Target: WYL domain-containing protein from Psychrobacter sanguinis.

Target sequence: MILRLKINHIAAQHLTERPLSNDQTLEKLDEKNLLLTATVMNTVRLEDWLISMSHMSEVLEPVKLREMIIDRLTDGLNQYTK

Starting binder sequence: MSEEGGEDEDERERKRFLRSILMALLSNLYRLLEEADNNGGGEEEIKKIFRQIDQVEAMMDEFLA

Predicted starting complex, target first:
């Protein structure tokens, strides 16, 4: 799948040295955020990573992955709001 | 009656526990990364956090293999 991820600049700095894929690109969006594009496999490991840094990123595509991340975060929030 | 089933279940439980610990460490490291950057943390502090992230991610890769 082609992952498109809005990501905070400091997390993006790490990815420059440790790319997600050989076709990874990083494009500046603003002072603090970049757009990451990479062809990756949708694995539990990738989903875990996205959750672990979800306060520093936003999955834009694929829409199915974005919805899955939203669902996991919403389930977590609901534990605190009923 | 399979006696090995009990040992397989213990190993699966240990792996689930280790994965949850590694996930917690990784989440905390990304939080520390954001905090260090926000507080004007030095390049060396950021590099230390990156190295710790690399170590945890390597352990997660080994655990999932």
């Amino acid at each position: 799948m082609i992952l498109r991820l809005k990501i905070n600049h400091i997390a993006a700095q790490h990815l420059t040295e440790r790319p997600l894929s050989n076709d990874q690109t990083l494009e500046k969006l603003d002072e603090k955020n970049l757009l990451l594009t990479a062809t990756v496999m949708n694995t539990v490991r990738l989903e875990d990573w996205l959750i672990s840094m979800s306060h520093m990123s936003e999955v834009l595509e694929p829409v199915k992955l974005r919805e899955m991340i939203i669902d996991r975060l919403t389930d977590g929030l609901n534990q605190y709001t009923k | 009656m399979s006696e090995e089933g009990g040992e397989d279940e213990d190993e699966r439980e240990r792996k689930r526990f280790l994965r949850s610990i590694l996930m917690a460490l990784l989440s905390n490291l990304y939080r520390l990364l954001e905090e260090a950057d926000n507080n004007g943390g030095g390049e060396e502090e950021i590099k230390k956090i990156f190295r710790q992230i690399d170590q945890v991610e390597a352990m997660m890769d080994e655990f999932l293999a």

Every structure and binding outcome described here was predicted by computation, and none was measured.

## Trial 1: L64->M

L64, near the end of the binder's second helix, had no steady contact with the target. With methionine there, the design ranked worse than the starting baseline. The model could no longer place the binder with confidence, and the contacts did not explain why.

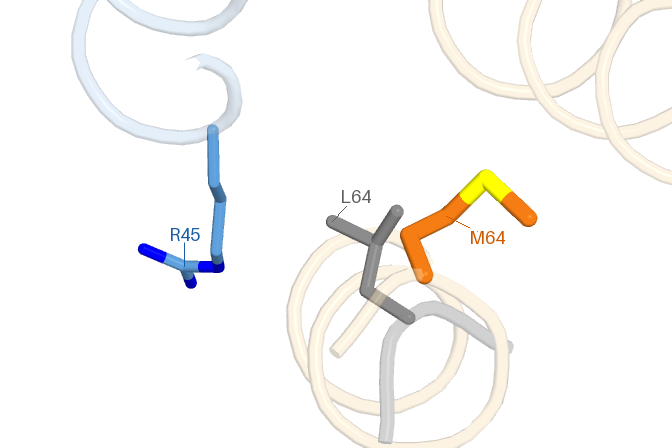
L64->M near target R45, with the old side chain in gray, the new one in orange and target residues in blue. Dashes in these pictures mark polar contacts in a single prediction; the description keeps to bonds found in a majority of the models.

## Trial 2: Y30->L + I53->T

Binder Y30, in the first helix, hydrogen-bonded to target W49 and packed against W49, S52, M53 and M56. I53, in the second, only grazed target H14. The pair was a predicted loss and left the binding mode uncertain. Leucine lacks tyrosine's ring and hydroxyl, a plausible cause, although the threonine may have contributed.

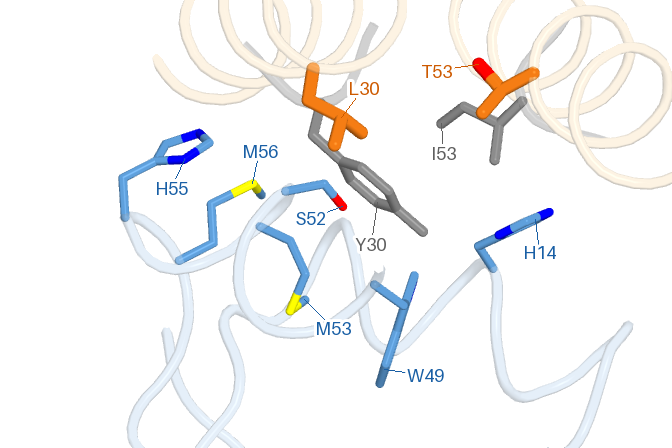
Y30->L + I53->T laid onto the baseline pose, with target H14, W49, S52, M53, H55 and M56.

## Trial 3: L64->A

This trial shortened binder L64, which made no lasting target contact. The variant was less likely to bind, by the model, and had no reliable pose. Since methionine had also fared worse, leucine may have helped the binder's own helices pack.

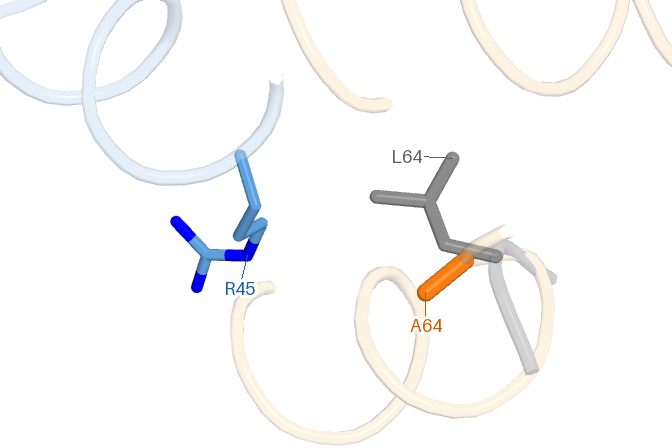
L64->A laid onto the baseline pose, near target R45.

## Trial 4: R19->N

R19, in the binder's first helix, formed a salt bridge with target D48. Asparagine was predicted to be damaging, and no convincing complex emerged. Short and neutral, it probably could not replace the charge pairing.

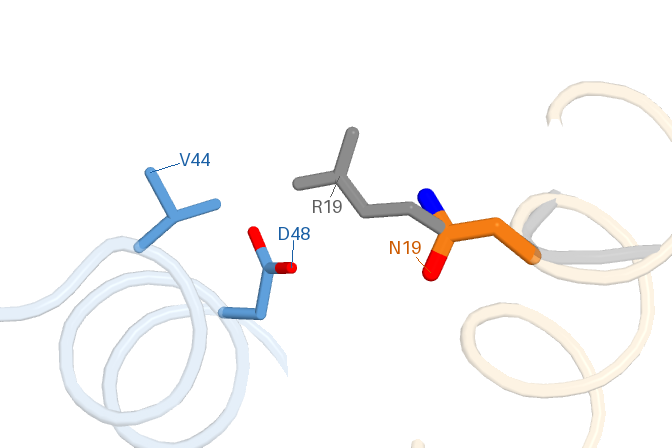
R19->N laid onto the baseline pose, with target V44 and D48.

## Trial 5: E43->Q

Binder E43, early in the second helix, did not touch the target consistently. Glutamine ranked better and entered the baseline. It made no steady contact in this model either, so any benefit from removing the negative charge may have been indirect.

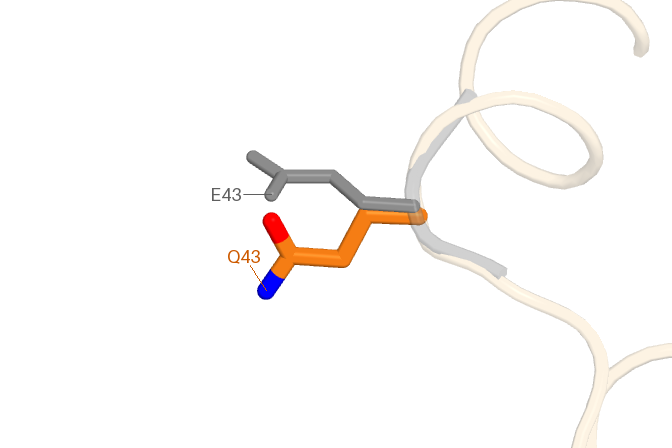
E43->Q, with no target residue close enough to draw.

## Trial 6: L26->Y + D37->Y

In the binder's first helix, L26 packed against target S52, while D37 hydrogen-bonded to target H9 and lay against I10. The double tyrosine variant was predicted to bind far worse, with no dependable placement. The large rings may have crowded the interface or cost the bond to H9, but their effects could not be separated.

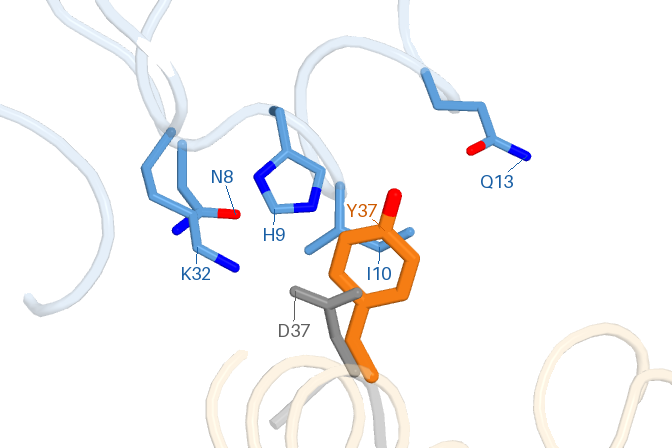
D37->Y laid onto the baseline pose, with target N8, H9, I10, Q13 and K32.

## Trial 7: E34->S

Binder E34, in the first helix, rested against target M56. Serine produced a large predicted loss, and the pose became uncertain. In this baseline, the longer side chain may have been needed to cover M56.

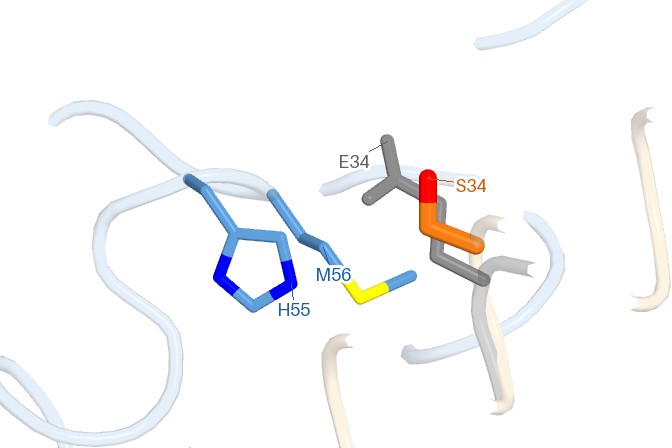
E34->S beside target H55 and M56.

## Trial 8: D37->N + K47->L

Binder D37 hydrogen-bonded to target H9 and packed on I10, whereas K47, in the second helix, had no regular target partner. The variant ranked far worse and could not be docked confidently. Both trials that replaced D37 had gone badly, suggesting that its carboxylate mattered, though each carried a second substitution.

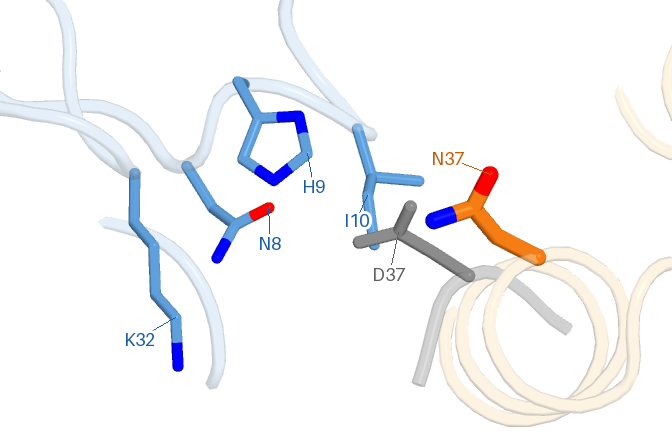
D37->N with target N8, H9, I10 and K32.

## Trial 9: E13->K

E13 lay in the binder's first helix, without a stable target contact. Reversing its charge was predicted to be advantageous, and K13 was carried forward. The lysine also stayed clear of the target. It may have eased repulsion within the binder's very acidic opening stretch.

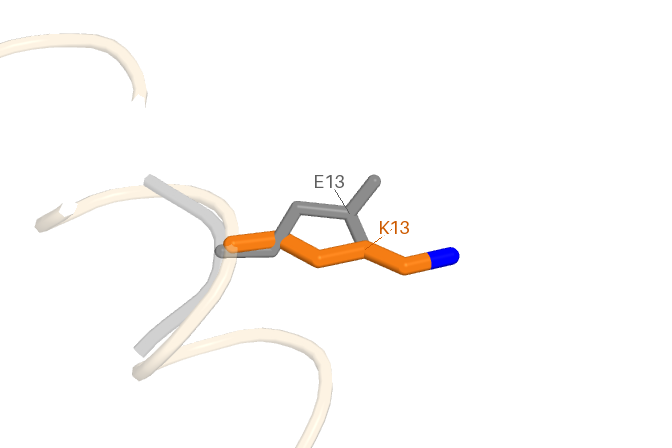
E13->K with the old binder laid onto the new pose and no target residue close enough to draw.

## Trial 10: S27->I + A58->D

Binder S27, in the first helix, packed on target S52 and hydrogen-bonded to its backbone. A58, in the second, had no steady contact. Together the substitutions gave a predicted gain, and both joined the baseline.

I27 kept the packing without the hydrogen bond, and D58 formed a salt bridge with target R18. Binder M23 also reached S52, E34 hydrogen-bonded to target H55, and E57 packed against R18. More nonpolar surface at S52 and another acid at R18 were both plausible benefits, but neither was tested alone.

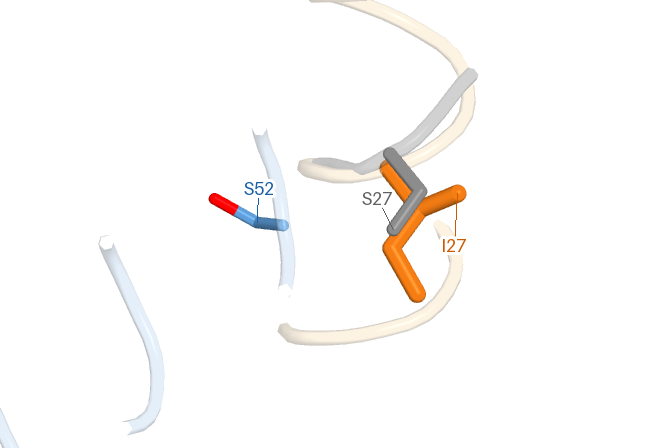
S27->I beside target S52.

## Trial 11: M23->L + E34->S

In the first helix, binder M23 packed against target D48, I51 and S52, while E34 hydrogen-bonded to target H55 and touched H55 and M56. The combination was more likely to bind, by the model, and became the baseline.

L23 packed only on D48, S34 kept a hydrogen bond to H55, and binder L26 gained contact with target W49. Serine alone had been very damaging in trial 7, so its effect apparently depended on context, perhaps on L23 or on the substitutions adopted in between.

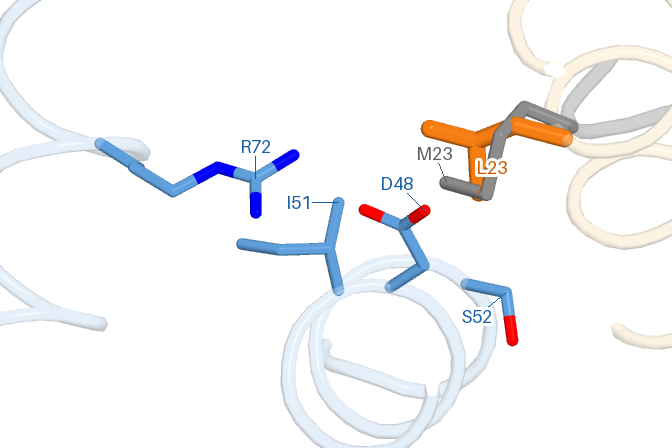
M23->L with target D48, I51, S52 and R72.

## Trial 12: E57->F

Binder E57, in the second helix, packed against and formed salt bridges with target R18 and R45, and hydrogen-bonded to W49. Phenylalanine ranked far below the baseline. The ring touched only W49, while binder L26 lost W49 and M60 lost R45. Aromatic packing was probably a poor exchange for an acid that paired with two arginines.

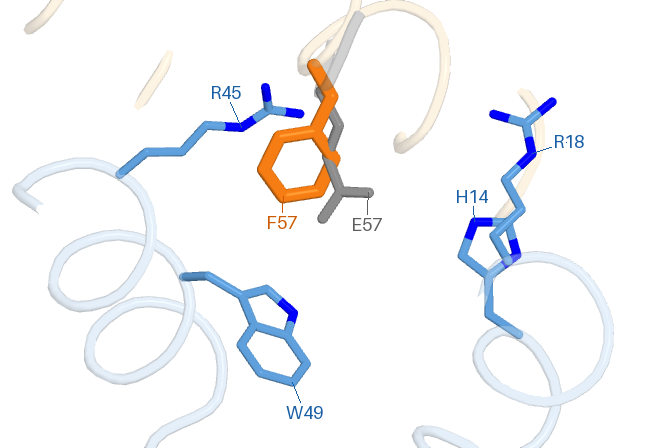
E57->F among target H14, R18, R45 and W49.

## Trial 13: E7->L + M60->Q

E7, near the start of the binder, made no persistent contact, and M60, in the second helix, packed against target R45. The predicted loss was large.

L7 remained out of contact, and Q60 only brushed R45 and D48. Binder Y30 lost target M56, D37 its bond to H9, and E57 its packing on R45. New contacts from L33 and S34 to M56 and from F50 to target A11 apparently did not compensate.

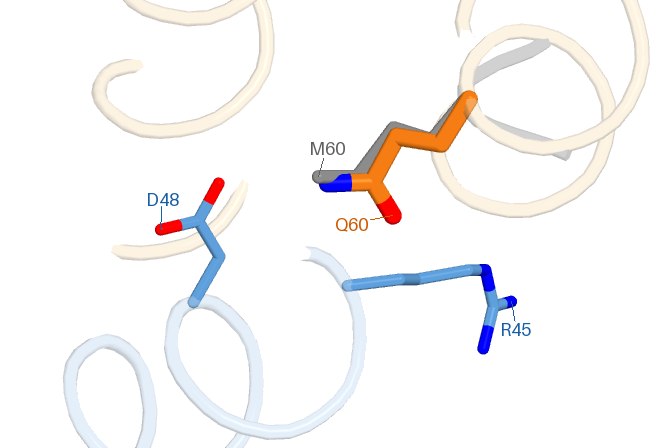
M60->Q with target R45 and D48.

## Trial 14: M60->Q

Here binder M60, which lay against target R45, was replaced alone. The design was predicted to bind far worse, so this substitution could have accounted for the previous result.

Q60 still packed on R45, and binder S34 and F50 again reached target M56 and A11. However, Y30 lost M56, D37 its bond to H9, and I53 its contact with H14. Methionine's nonpolar chain may have seated the helix better than a polar amide did.

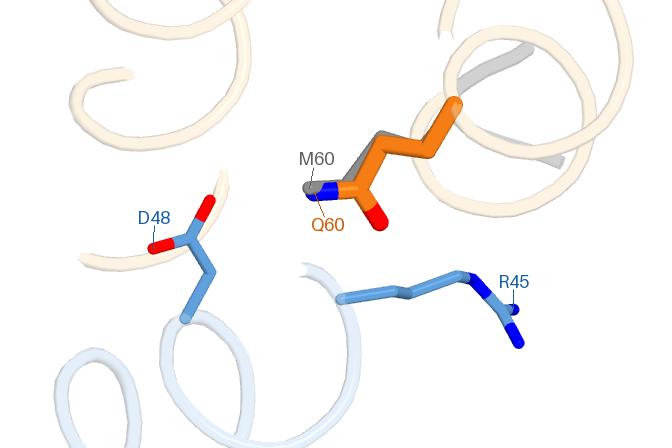
The single substitution M60->Q beside target R45 and D48.

## Trial 15: S20->L

Binder S20, in the first helix, had no steady target contact. Leucine was predicted to be strongly damaging. It did not engage the target either, and the only new contact, binder S34 against target M56, left the drop unexplained.

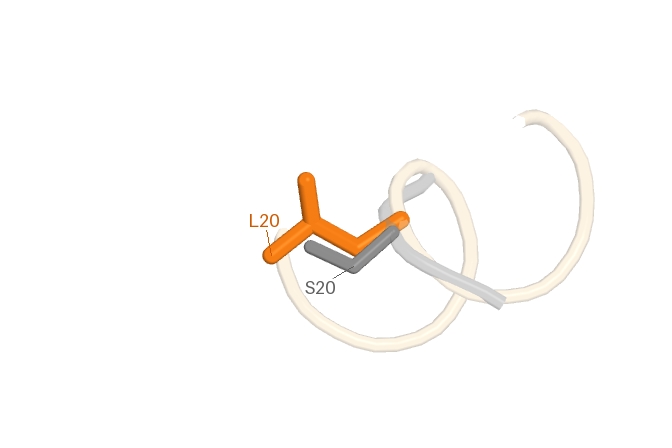
S20->L, with no target residue near enough to show.

## Trial 16: E45->V

E45, in the binder's second helix, had no consistent partner on the target. The valine variant ranked much worse. V45 made no contact, but binder D37 lost its hydrogen bond to target H9. Valine suits helices poorly and may have disturbed this end of the binder.

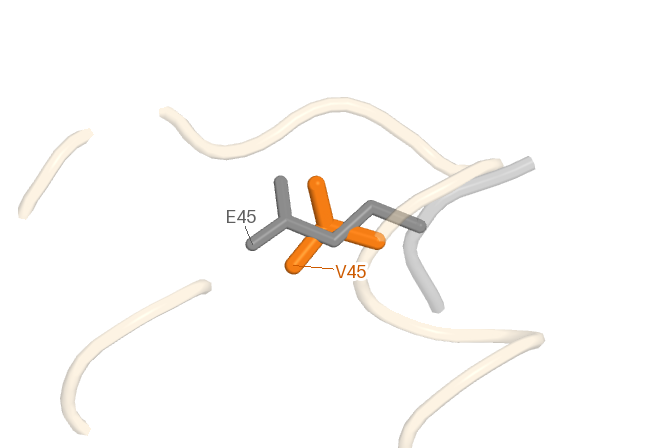
E45->V, with no target residue within drawing range.

## Trial 17: G41->A + E57->F

G41 sat in the loop between the binder's helices without steady target contact, while E57 bridged target R18 and R45 and hydrogen-bonded to W49. By the model, the pair was far less likely to bind.

A41 made no contact, and F57 packed on R45 and W49 without the polar bonds. Binder F50 gained target A11, but Y30 lost M56, D37 its bond to H9, and M60 its hold on R45. Given trial 12, the phenylalanine was probably sufficient to explain the result.

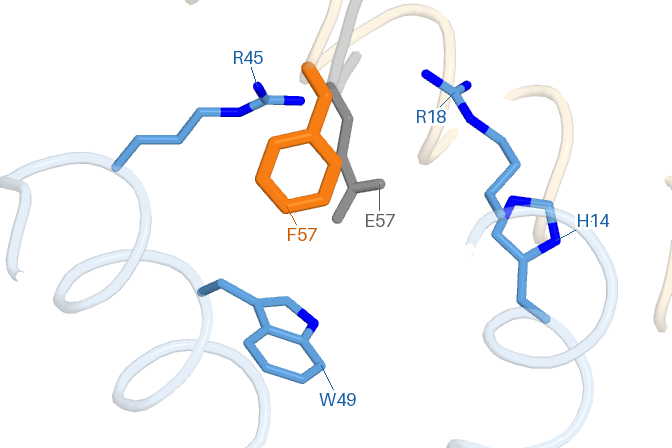
E57->F with target H14, R18, R45 and W49.

## Trial 18: E57->F + E62->K

Binder E57, the partner of target R18, R45 and W49, was replaced along with E62, a second-helix residue lacking steady contacts. The outcome was a predicted loss, though smaller than with F57 alone.

F57 packed on all three partners but made no polar bonds, and K62 stayed off the target. Binder L23 gained target S52, D54 packed on R18, and K47 formed a salt bridge with target E17. The lysine at 62 may have indirectly softened the cost of losing E57.

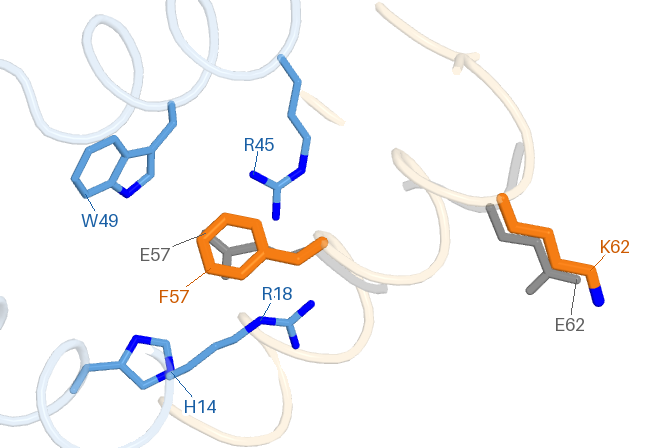
E57->F + E62->K, with target H14, R18, R45 and W49.

## Trial 19: R19->I + D54->S

Binder R19 packed on target V44 and paired with D48, though it sat near the like-charged R72. D54, in the second helix, hydrogen-bonded to target H14 and formed a salt bridge with R18. The variant ranked far worse, and the model found no trustworthy arrangement. Removing a salt bridge from each helix probably outweighed any relief of repulsion from R72.

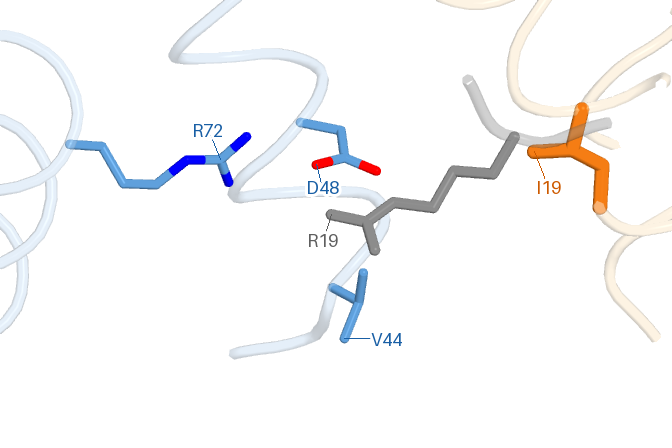
R19->I with target V44, D48 and R72.

## The resulting design

The best design was the baseline from trial 11, carrying E13->K + M23->L + S27->I + E34->S + E43->Q + A58->D. It ranked far better than the start and had a confidently predicted interface, in which binder Q43 now hydrogen-bonded to target Q13.

Final binder sequence: MSEEGGEDEDERKRKRFLRSILLALLINLYRLLSEADNNGGGQEEIKKIFRQIDQVEDMMDEFLA

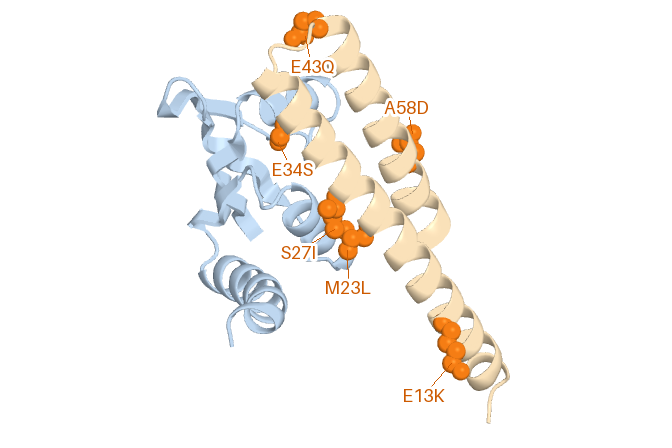
The final complex, with the target in pale blue, the binder in pale orange and side chains that differ from the start as orange spheres.

## What the predictions favor

The predictions favored acids on the binder's second helix, with D54, E57, D58 and D61 facing target R18 and R45. E57 had the clearest support, since every variant with phenylalanine there ranked worse. Beside these acids, methionine at 60 was preferred to glutamine against R45. On the first helix, a long positive side chain at 19 suited target D48.

The favored design set binder Y30 against target W49, S52, M53 and M56, with nonpolar L23, L26 and I27 along D48, W49 and S52. Binder L33, I46, F50 and I53 covered target I10, Q13 and H14. Hydrogen bonds from D37 to target H9 and from S34 to H55 completed the interface, although serine at 34 was favored only alongside other substitutions.

The models argued against trading salt bridges for neutral or bulky groups, and against assuming that positions without contacts were free to change. Removing negative charge at binder positions 13 and 43 was predicted to help, whereas leucine at 20, valine at 45 and both replacements of L64 were predicted to hurt.